Student: The target is a thiamine-binding protein from Nesterenkonia: MLVAFSVAPATADTPEGSVSAAVAEAVRIVRASGLPHETTSMFTTLEGEWDEVFEVIRRATDAVTAVSSRVSLVIKADIRPGFTHQLTEKVTRLEQQLNRE

The starting antibody Fv, numbered sequentially along each chain, is: VH: QVQLQESGPGLVAPSQSLSITCTVSGFSLTSYWVNWVRQPPGKGLEWLGMIWDTGRTSYNSALKSRLSISKDNSKSQVFLKMNSLHTDDTARYYCAREEYFDLAYWGQGTTLTVSS VL: DIVLTQSPASLSASVGETVTITCRASGNIFGLVAWYQQKQGKSPQLLVYSMSKLADGVPSRFSGSGSGTQYSLKINSLQPEDFGSYYCQHQNLFSATFGGGTKLEIK

A model of the two together, with the target as the first chain:
């Protein structure tokens, strides 16, 4: 499945430095998860099985709940039974674009 | 208080099978992942495999054909099985609880000797 | 599969010295690195997780740093209780791996 998610603090009480550190930790969890992934300005997209994708989302969300009493989590899934490797090709192409600039 | 304790046969002949049990307390196997790690005498740590809270397993690719990890959540036990033992499998075997991609809690380990 | 290359394999130092142990990954691990201390005859103990966070009870003379494929454990003002073996580790959803270890001996 392809899943796009976005996680952010939903409260103004959290110190800005703590939010930046929490977001950086969430990004590290995604990047090191071993799943195909792609990050845009608004969303991070993952490709994997249900348990793989949602484990990454849960751990990324936990990094933000560690510094914020309230968190906004948005998830959109594109479920296509029998399809795999959809994101690996997109991530490779995106990395090639970024490196040419 | 989080604890893990390994128990196994101590001595096994080559070509036979190993079964080691990790008994845990102070946490639920439905909430945490457990890893198996071994250490040959005088050598470094080698990861063997892990079991998720959901029961999903993964293994060291070099050993995968000989390894099986399972658990019984109600007994708070994780099991390591390894087939076709040889003398290179002589090591101290540990179980450890995973937390955010690190191993904060370890058992004391149990020694396996593979010898004729 | 990620491979961790740890150096040096052994190191001798005096009490009060500062030592650095390095861990090189075969691919980017994005700071998902842990460091363990193992004293002879004992189980490994977590020192540092997520590259730079100290585990509970670990003295502040220990520090971790790095980025990309290069990571370090630094021990400032070495104490007698710090000798032993040190291992770096990386884990993801599918696997884990350890560095080959560094044996730290007191001169």
């Amino acid at each position: 499945m392809l899943v796009a998610f976005s996680v952010a603090p939903a409260t103004a009480d959290t110190p800005e430095g703590s939010v930046s550190a929490a977001v950086a930790e969430a990004v590290r969890i995604v990047r090191a998860s071993g799943l195909p992934h792609e990050t845009t300005s608004m969303f991070t997209t993952l490709e994997g099985e249900w348990d793989e994708v949602f484990e990454v989302i849960r751990r990324a969300t936990d990094a933000v709940t560690a510094v914020s009493s309230r968190v906004s989590l948005v998830i959109k899934a594109d479920i296509r039974p029998g399809f795999t490797h959809q994101l690996t090709e997109k991530v490779t192409r995106l990395e090639q674009q970024l490196n040419r600039e | 208080q989080v604890q893990l304790q390994e128990s196994g046969p101590g001595l096994v002949a080559p070509s036979q099978s190993l079964s080691i049990t990790c008994t845990v307390s102070g946490f639920s196997l439905t909430s945490y992942w457990v890893n198996w790690v071994r250490q040959p005498p005088g050598k470094g740590l080698e990861w063997l495999g892990m079991i998720w809270d959901t029961g999903r397993t993964s293994y060291n690719s070099a050993l995968k054909s000989r390894l099986s990890i399972s658990k019984d959540n109600s007994k708070s036990q994780v099991f390591l099985k390894m087939n076709s033992l040889h003398t290179d499998d002589t090591a101290r075997y540990y179980c450890a609880r995973e937390e955010y991609f690190d191993l904060a809690y370890w058992g004391q380990g149990t020694t396996l000797t593979v010898s004729s | 599969d990620i491979v961790l290359t740890q150096s040096p394999a052994s190191l001798s130092a005096s009490v009060g010295e500062t030592v650095t142990i390095t861990c090189r990954a075969s691919g980017n691990i994005f700071g998902l690195v842990a460091w363990y201390q193992q004293k002879q005859g004992k189980s490994p103990q977590l020192l540092v997780y997520s590259m730079s966070k100290l585990a509970d009870g670990v003295p502040s003379r220990f520090s971790g740093s790095g980025s990309g494929t290069q990571y370090s454990l630094k021990i400032n003002s070495l104490q007698p209780e710090d000798f032993g073996s040190y291992y770096c580790q990386h884990q993801n959803l599918f696997s884990a791996t350890f560095g080959g270890g560094t044996k730290l001996e007191i001169k």

None of these binders has been made or assayed, so every structure and binding effect is a prediction.

VH Y100 hydrogen-bonds to target D62, and VH F101 rests against target I29 and R59. Does VH Y100N with F101I favour binding or disfavour it?

Tutor: Disfavours it, the prediction says. No reliable pose emerges, so losing these rings is only a plausible cause. The start remains the running best.

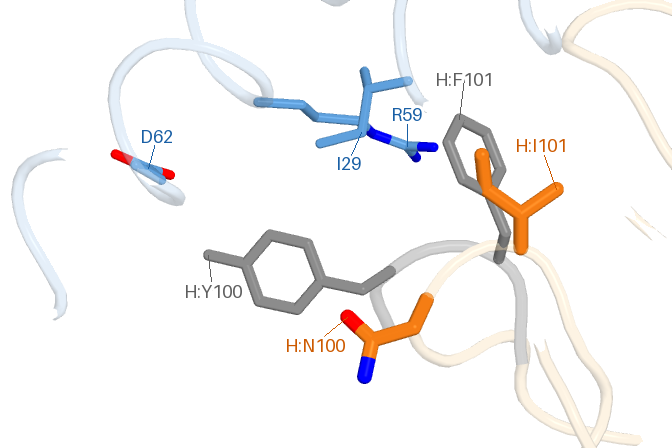
VH F101I and Y100N appear with old side chains gray, new ones orange, and target I29, R59 and D62 blue. Only one of the repeated predictions is pictured each time, with dashes for its possible hydrogen bonds; the description keeps to bonds found in a majority of the models.

Student: VL L32 touches target A32, and VL N92 touches target S33. What happens to affinity with VL L32Y and N92L plus VH Y100E?

Tutor: Predicted affinity falls. The pose is uncertain, but tyrosine might crowd the target helix.

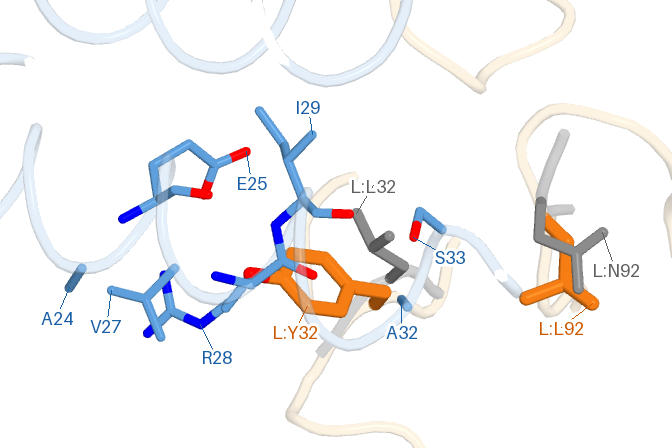
VL L32Y and N92L are overlaid on the earlier pose beside target R28, I29, A32 and S33.

Student: VH W33 lies against target E55, while VL K53 grazes target E25. How does the VH W33K, VL K53A mutant compare with the running best?

Tutor: It is predicted to bind far more weakly, with no dependable placement. Perhaps lysine cannot replace tryptophan's broad surface, even beside an acid.

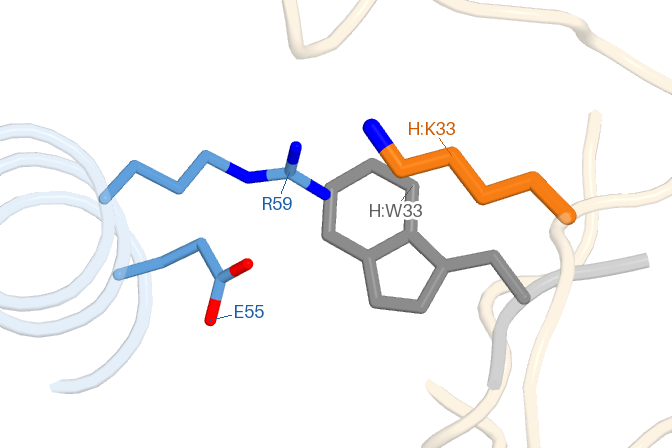
VH W33K is shown with target E55 and R59.

Student: VH R56 forms salt bridges with target D51 and E52. Your verdict on VH R56Y with Y100P: tighter, looser or the same?

Tutor: Much looser, as modelled. The contacts are unresolved, but tyrosine lacks the charge those bridges need, and proline may distort its loop.

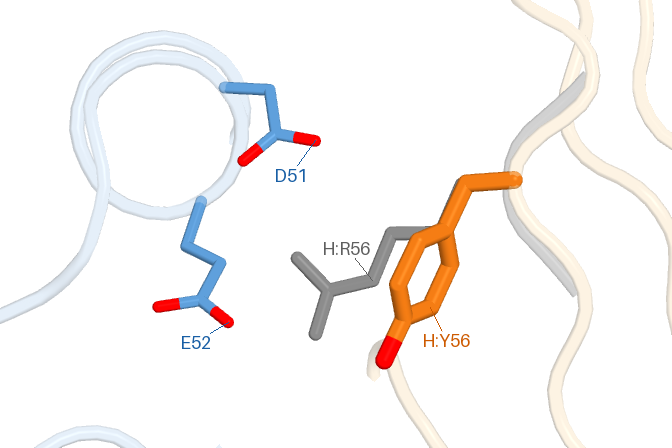
VH R56Y is overlaid on the earlier pose beside target D51 and E52.

Student: VH E98 pairs with the charge of target R59. Does VH E98L, alongside the ring swaps Y100F and F101L, favour binding?

Tutor: It strongly disfavours predicted binding. No convincing complex forms, possibly because target R59 loses both its acidic partner and an aromatic neighbour.

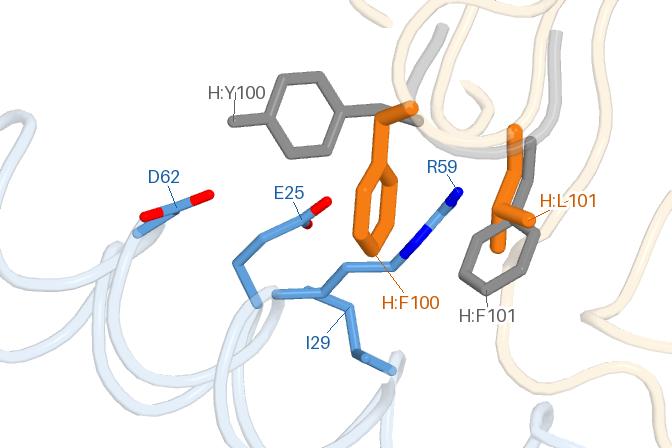
VH Y100F and F101L are overlaid on the earlier pose near target I29, R59 and D62.

Student: VL I29 only brushes target A32. What happens to affinity when VL I29F accompanies VH E98M, at that same salt bridge?

Tutor: Computed affinity falls steeply, and the pose is unclear. Both mutants lacking VH E98 fare badly, suggesting its charge matters, though neither isolates it.

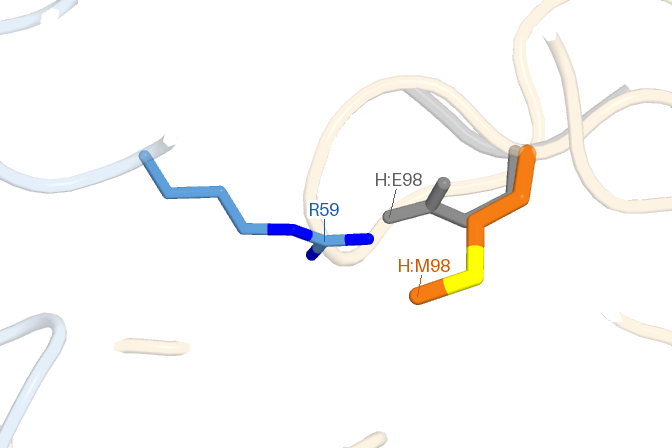
VH E98M is shown with target R59.

Student: VL F30 lies against target R31 and A32, and VL H90 scarcely reaches that alanine. How does the VL F30Y, H90F mutant compare?

Tutor: It is predicted to bind more tightly and becomes the running best. Tyrosine keeps the old contacts, while VL F90 settles against target A32. Better burial of that small hydrophobic side chain may help, but either swap could be responsible.

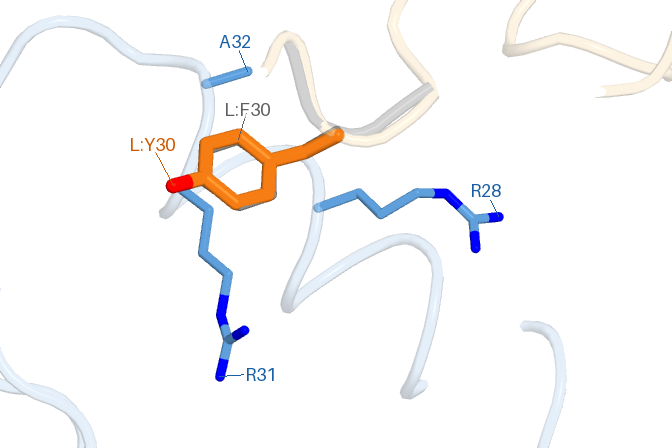
VL F30Y is shown with target R28, R31 and A32.

Student: VL L93 contacts target S33, L35, E52, E55 and V56, with a backbone hydrogen bond to the serine. Your verdict on VL L93G plus VH R56N, at the acid pair?

Tutor: Far looser in the prediction, without a trustworthy pose. Glycine presumably empties a well-filled site, while asparagine gives up the salt bridges.

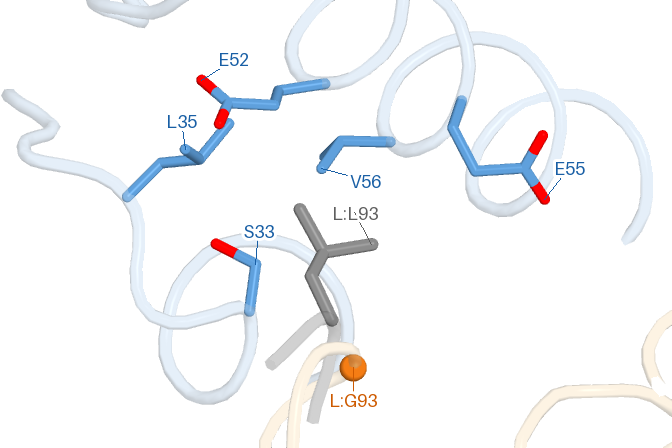
VL L93G is overlaid on the earlier pose among target S33, L35, E52, E55 and V56.

Student: VL F94 covers target G34, L35 and E52, and VL Y30 meets target R31 and A32. Does VL Y30I with F94N favour binding?

Tutor: It is computed to disfavour it heavily. The geometry is unsettled, but removing both rings probably sacrifices packing.

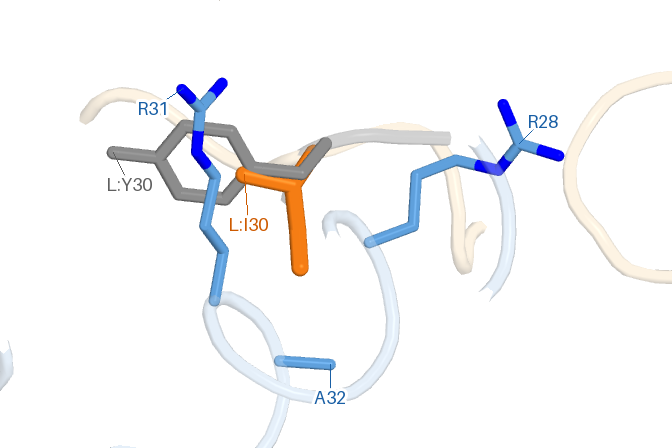
VL Y30I is shown with target R28, R31 and A32.

Student: What happens to affinity with VL Y30E and F94A at those sites, plus VH F101Y beside target I29 and R59?

Tutor: Modelled affinity falls sharply. VL E30 touches target R28 and forms a salt bridge with target R31, but VL A94 makes no lasting contact, and VH Y101 keeps only target I29. The lost packing seems to outweigh the new charge pair.

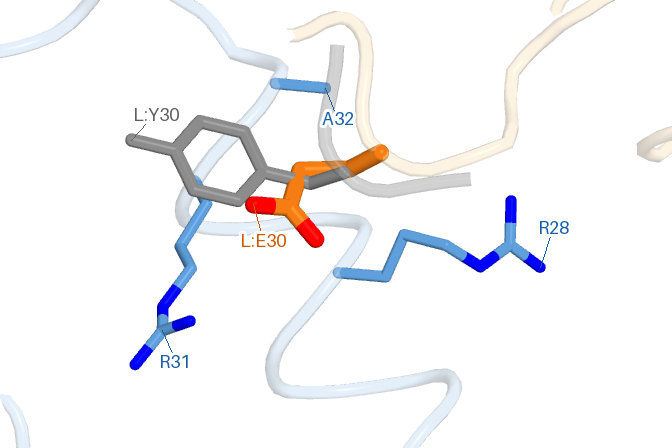
VL Y30E is shown with target R28, R31 and A32.

Student: VH D102 has no stable target contact, unlike its neighbour F101 on target I29 and R59. How does the VH F101W, D102S mutant compare?

Tutor: It is expected to bind more tightly, so both swaps carry forward. Tryptophan keeps both partners, and serine finds none. Elsewhere, VL K53 gains a salt bridge to target E25, while VH Y100 leaves target D62. The larger ring may fit better, or removing an acid may suit this acid-rich surface.

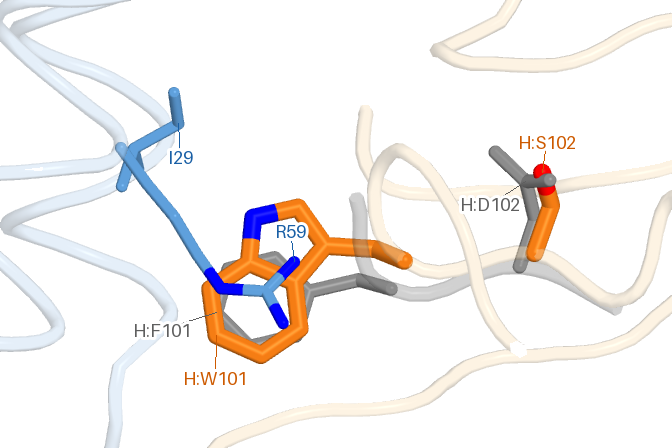
VH F101W and D102S are shown with target I29 and R59.

Student: VL L32 now meets target I29 and A32, while VL I29 still skims that alanine. Your verdict on VL I29V with L32G?

Tutor: About the same, by prediction, so neither is kept. Valine stays peripheral and glycine loses contact. VH W101 also leaves target I29, VL Y30 stops packing against target R28, and the VL K53 bridge breaks. The contacts don't explain why this costs so little.

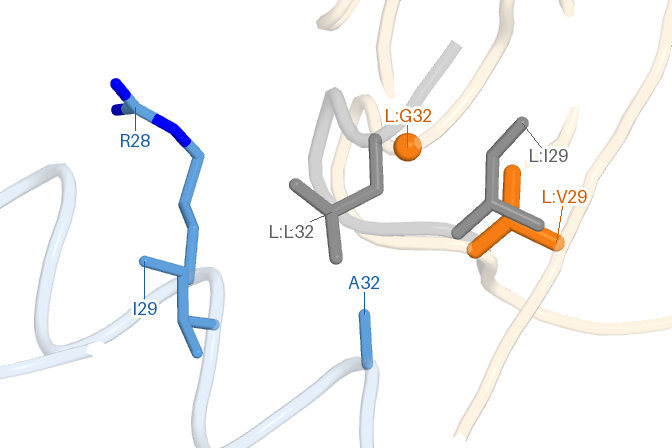
VL L32G and I29V are shown with target R28, I29 and A32.

Student: In the running best, VL Y30 contacts target R28, R31 and A32, with a backbone hydrogen bond to the first. Does VL Y30W, with F94V at the target's G34–L35 loop, favour binding?

Tutor: Disfavours it, as computed. Tryptophan keeps those neighbours, but valine has no steady hold. VL N92 gains a hydrogen bond to the target A32 backbone, while VL L93 loses its own to target S33. The missing phenylalanine is a likely contributor.

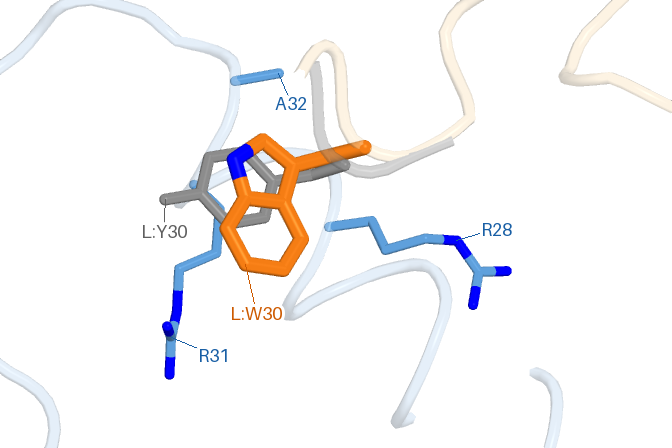
VL Y30W is shown with target R28, R31 and A32.

Student: What happens to affinity with VL L32E, N92I and F94L, whose original residues line the target from I29 to L35?

Tutor: Predicted affinity falls. VL E32 bridges to target R28 and VL I92 keeps target S33, but VL L94 merely grazes target E52. VH W101 loses target I29, and VL S50 loses its hydrogen bond to target E25. Again, a new salt bridge apparently cannot repay the losses.

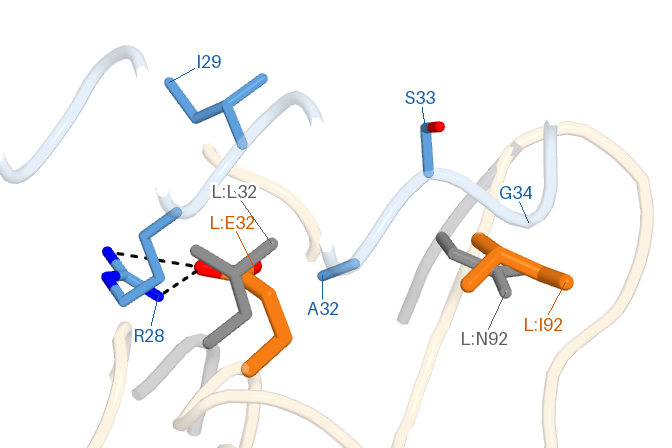
VL L32E and N92I are shown with target R28, I29, A32 and S33.

Student: Take VH R56K, at target D51 and E52, with VL Y30E, at target R28, R31 and A32. How does this mutant compare?

Tutor: It is modelled to bind much like the running best, which stays. Lysine preserves both salt bridges and glutamate adds one to target R31, though the VL S50 hydrogen bond disappears. This suggests that VL Y30E was not the main problem when it accompanied VL F94A and VH F101Y.

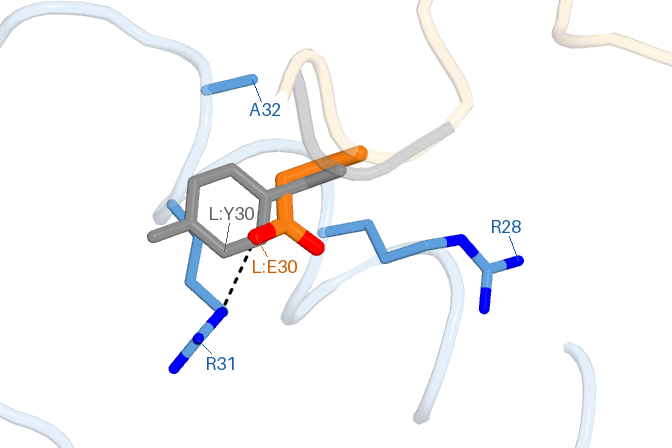
VL Y30E is shown beside target R28, R31 and A32.

Student: Your verdict on VH R56Q at the acid pair, VL I29R near target A32, and VL L93V against target L35 and V56?

Tutor: Far looser, the prediction says, with no credible pose. Lost salt bridges, a shorter hydrophobic side chain or an ill-fitting arginine could each contribute.

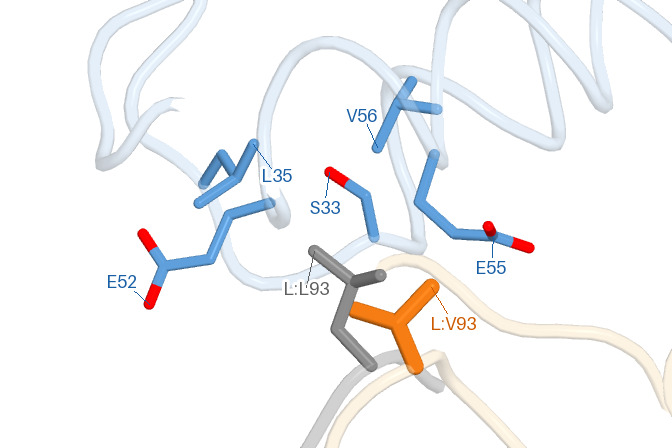
VL L93V is overlaid on the earlier pose among target S33, L35, E52, E55 and V56.

Student: VH Y100 now just brushes target R59. Does VH Y100D favour binding together with VL L32M, at target I29 and A32, and VL L93I, at the site around target L35?

Tutor: Favours it, as predicted, and all three are kept. Aspartate still only brushes target R59, and methionine lies against target R28 and A32. Isoleucine retains target L35, E52 and V56 but loses the backbone hydrogen bond, while VL N92 gains one to target A32. VH W52 shifts from target E52 to E55, and VH R56 adds packing against target D51. The benefit may come from this broader resettling.

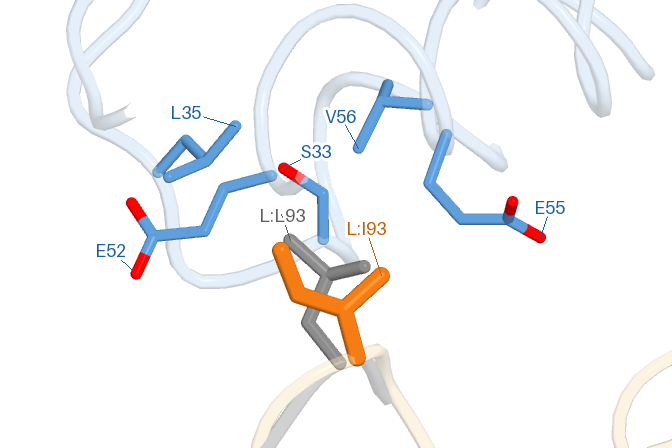
VL L93I is shown with target S33, L35, E52, E55 and V56.

Student: Which design comes out best overall?

Tutor: That one, predicted to bind far better than the start. It carries VH Y100D, F101W and D102S with VL F30Y, L32M, H90F and L93I: VH: QVQLQESGPGLVAPSQSLSITCTVSGFSLTSYWVNWVRQPPGKGLEWLGMIWDTGRTSYNSALKSRLSISKDNSKSQVFLKMNSLHTDDTARYYCAREEDWSLAYWGQGTTLTVSS VL: DIVLTQSPASLSASVGETVTITCRASGNIYGMVAWYQQKQGKSPQLLVYSMSKLADGVPSRFSGSGSGTQYSLKINSLQPEDFGSYYCQFQNIFSATFGGGTKLEIK

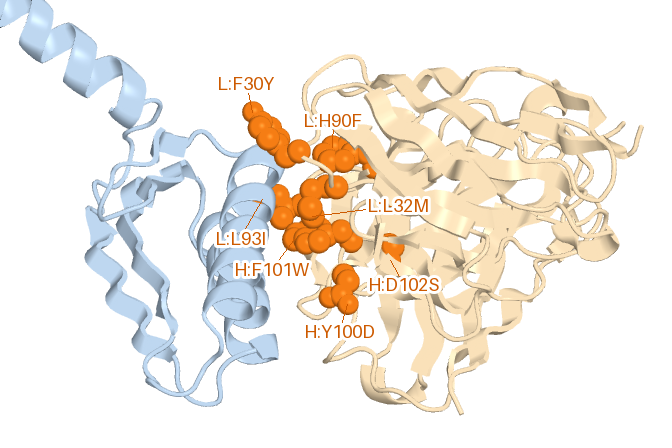
The final complex shows the target in pale blue and the binder in pale orange, with changed side chains as orange spheres.

Student: What does this target want from a binder?

Tutor: The swaps come in groups, so individual roles are inferred. The predictions favour a positive side chain at VH 56 facing target D51 and E52, an acid at VH 98 facing target R59, and tryptophans at VH 33, against target E55, and VH 101, against target I29 and R59.

On VL, they favour leucine or isoleucine at 93 and phenylalanine at 94 around target L35, with tyrosine at 30, methionine at 32 and phenylalanine at 90 around target A32. VL 30, VL 32 and VH 100 appear more adaptable. Avoid neutralising VH 56 or 98, shrinking VL 93 or 94, or giving up aromatic packing at the target's loop for a salt bridge elsewhere.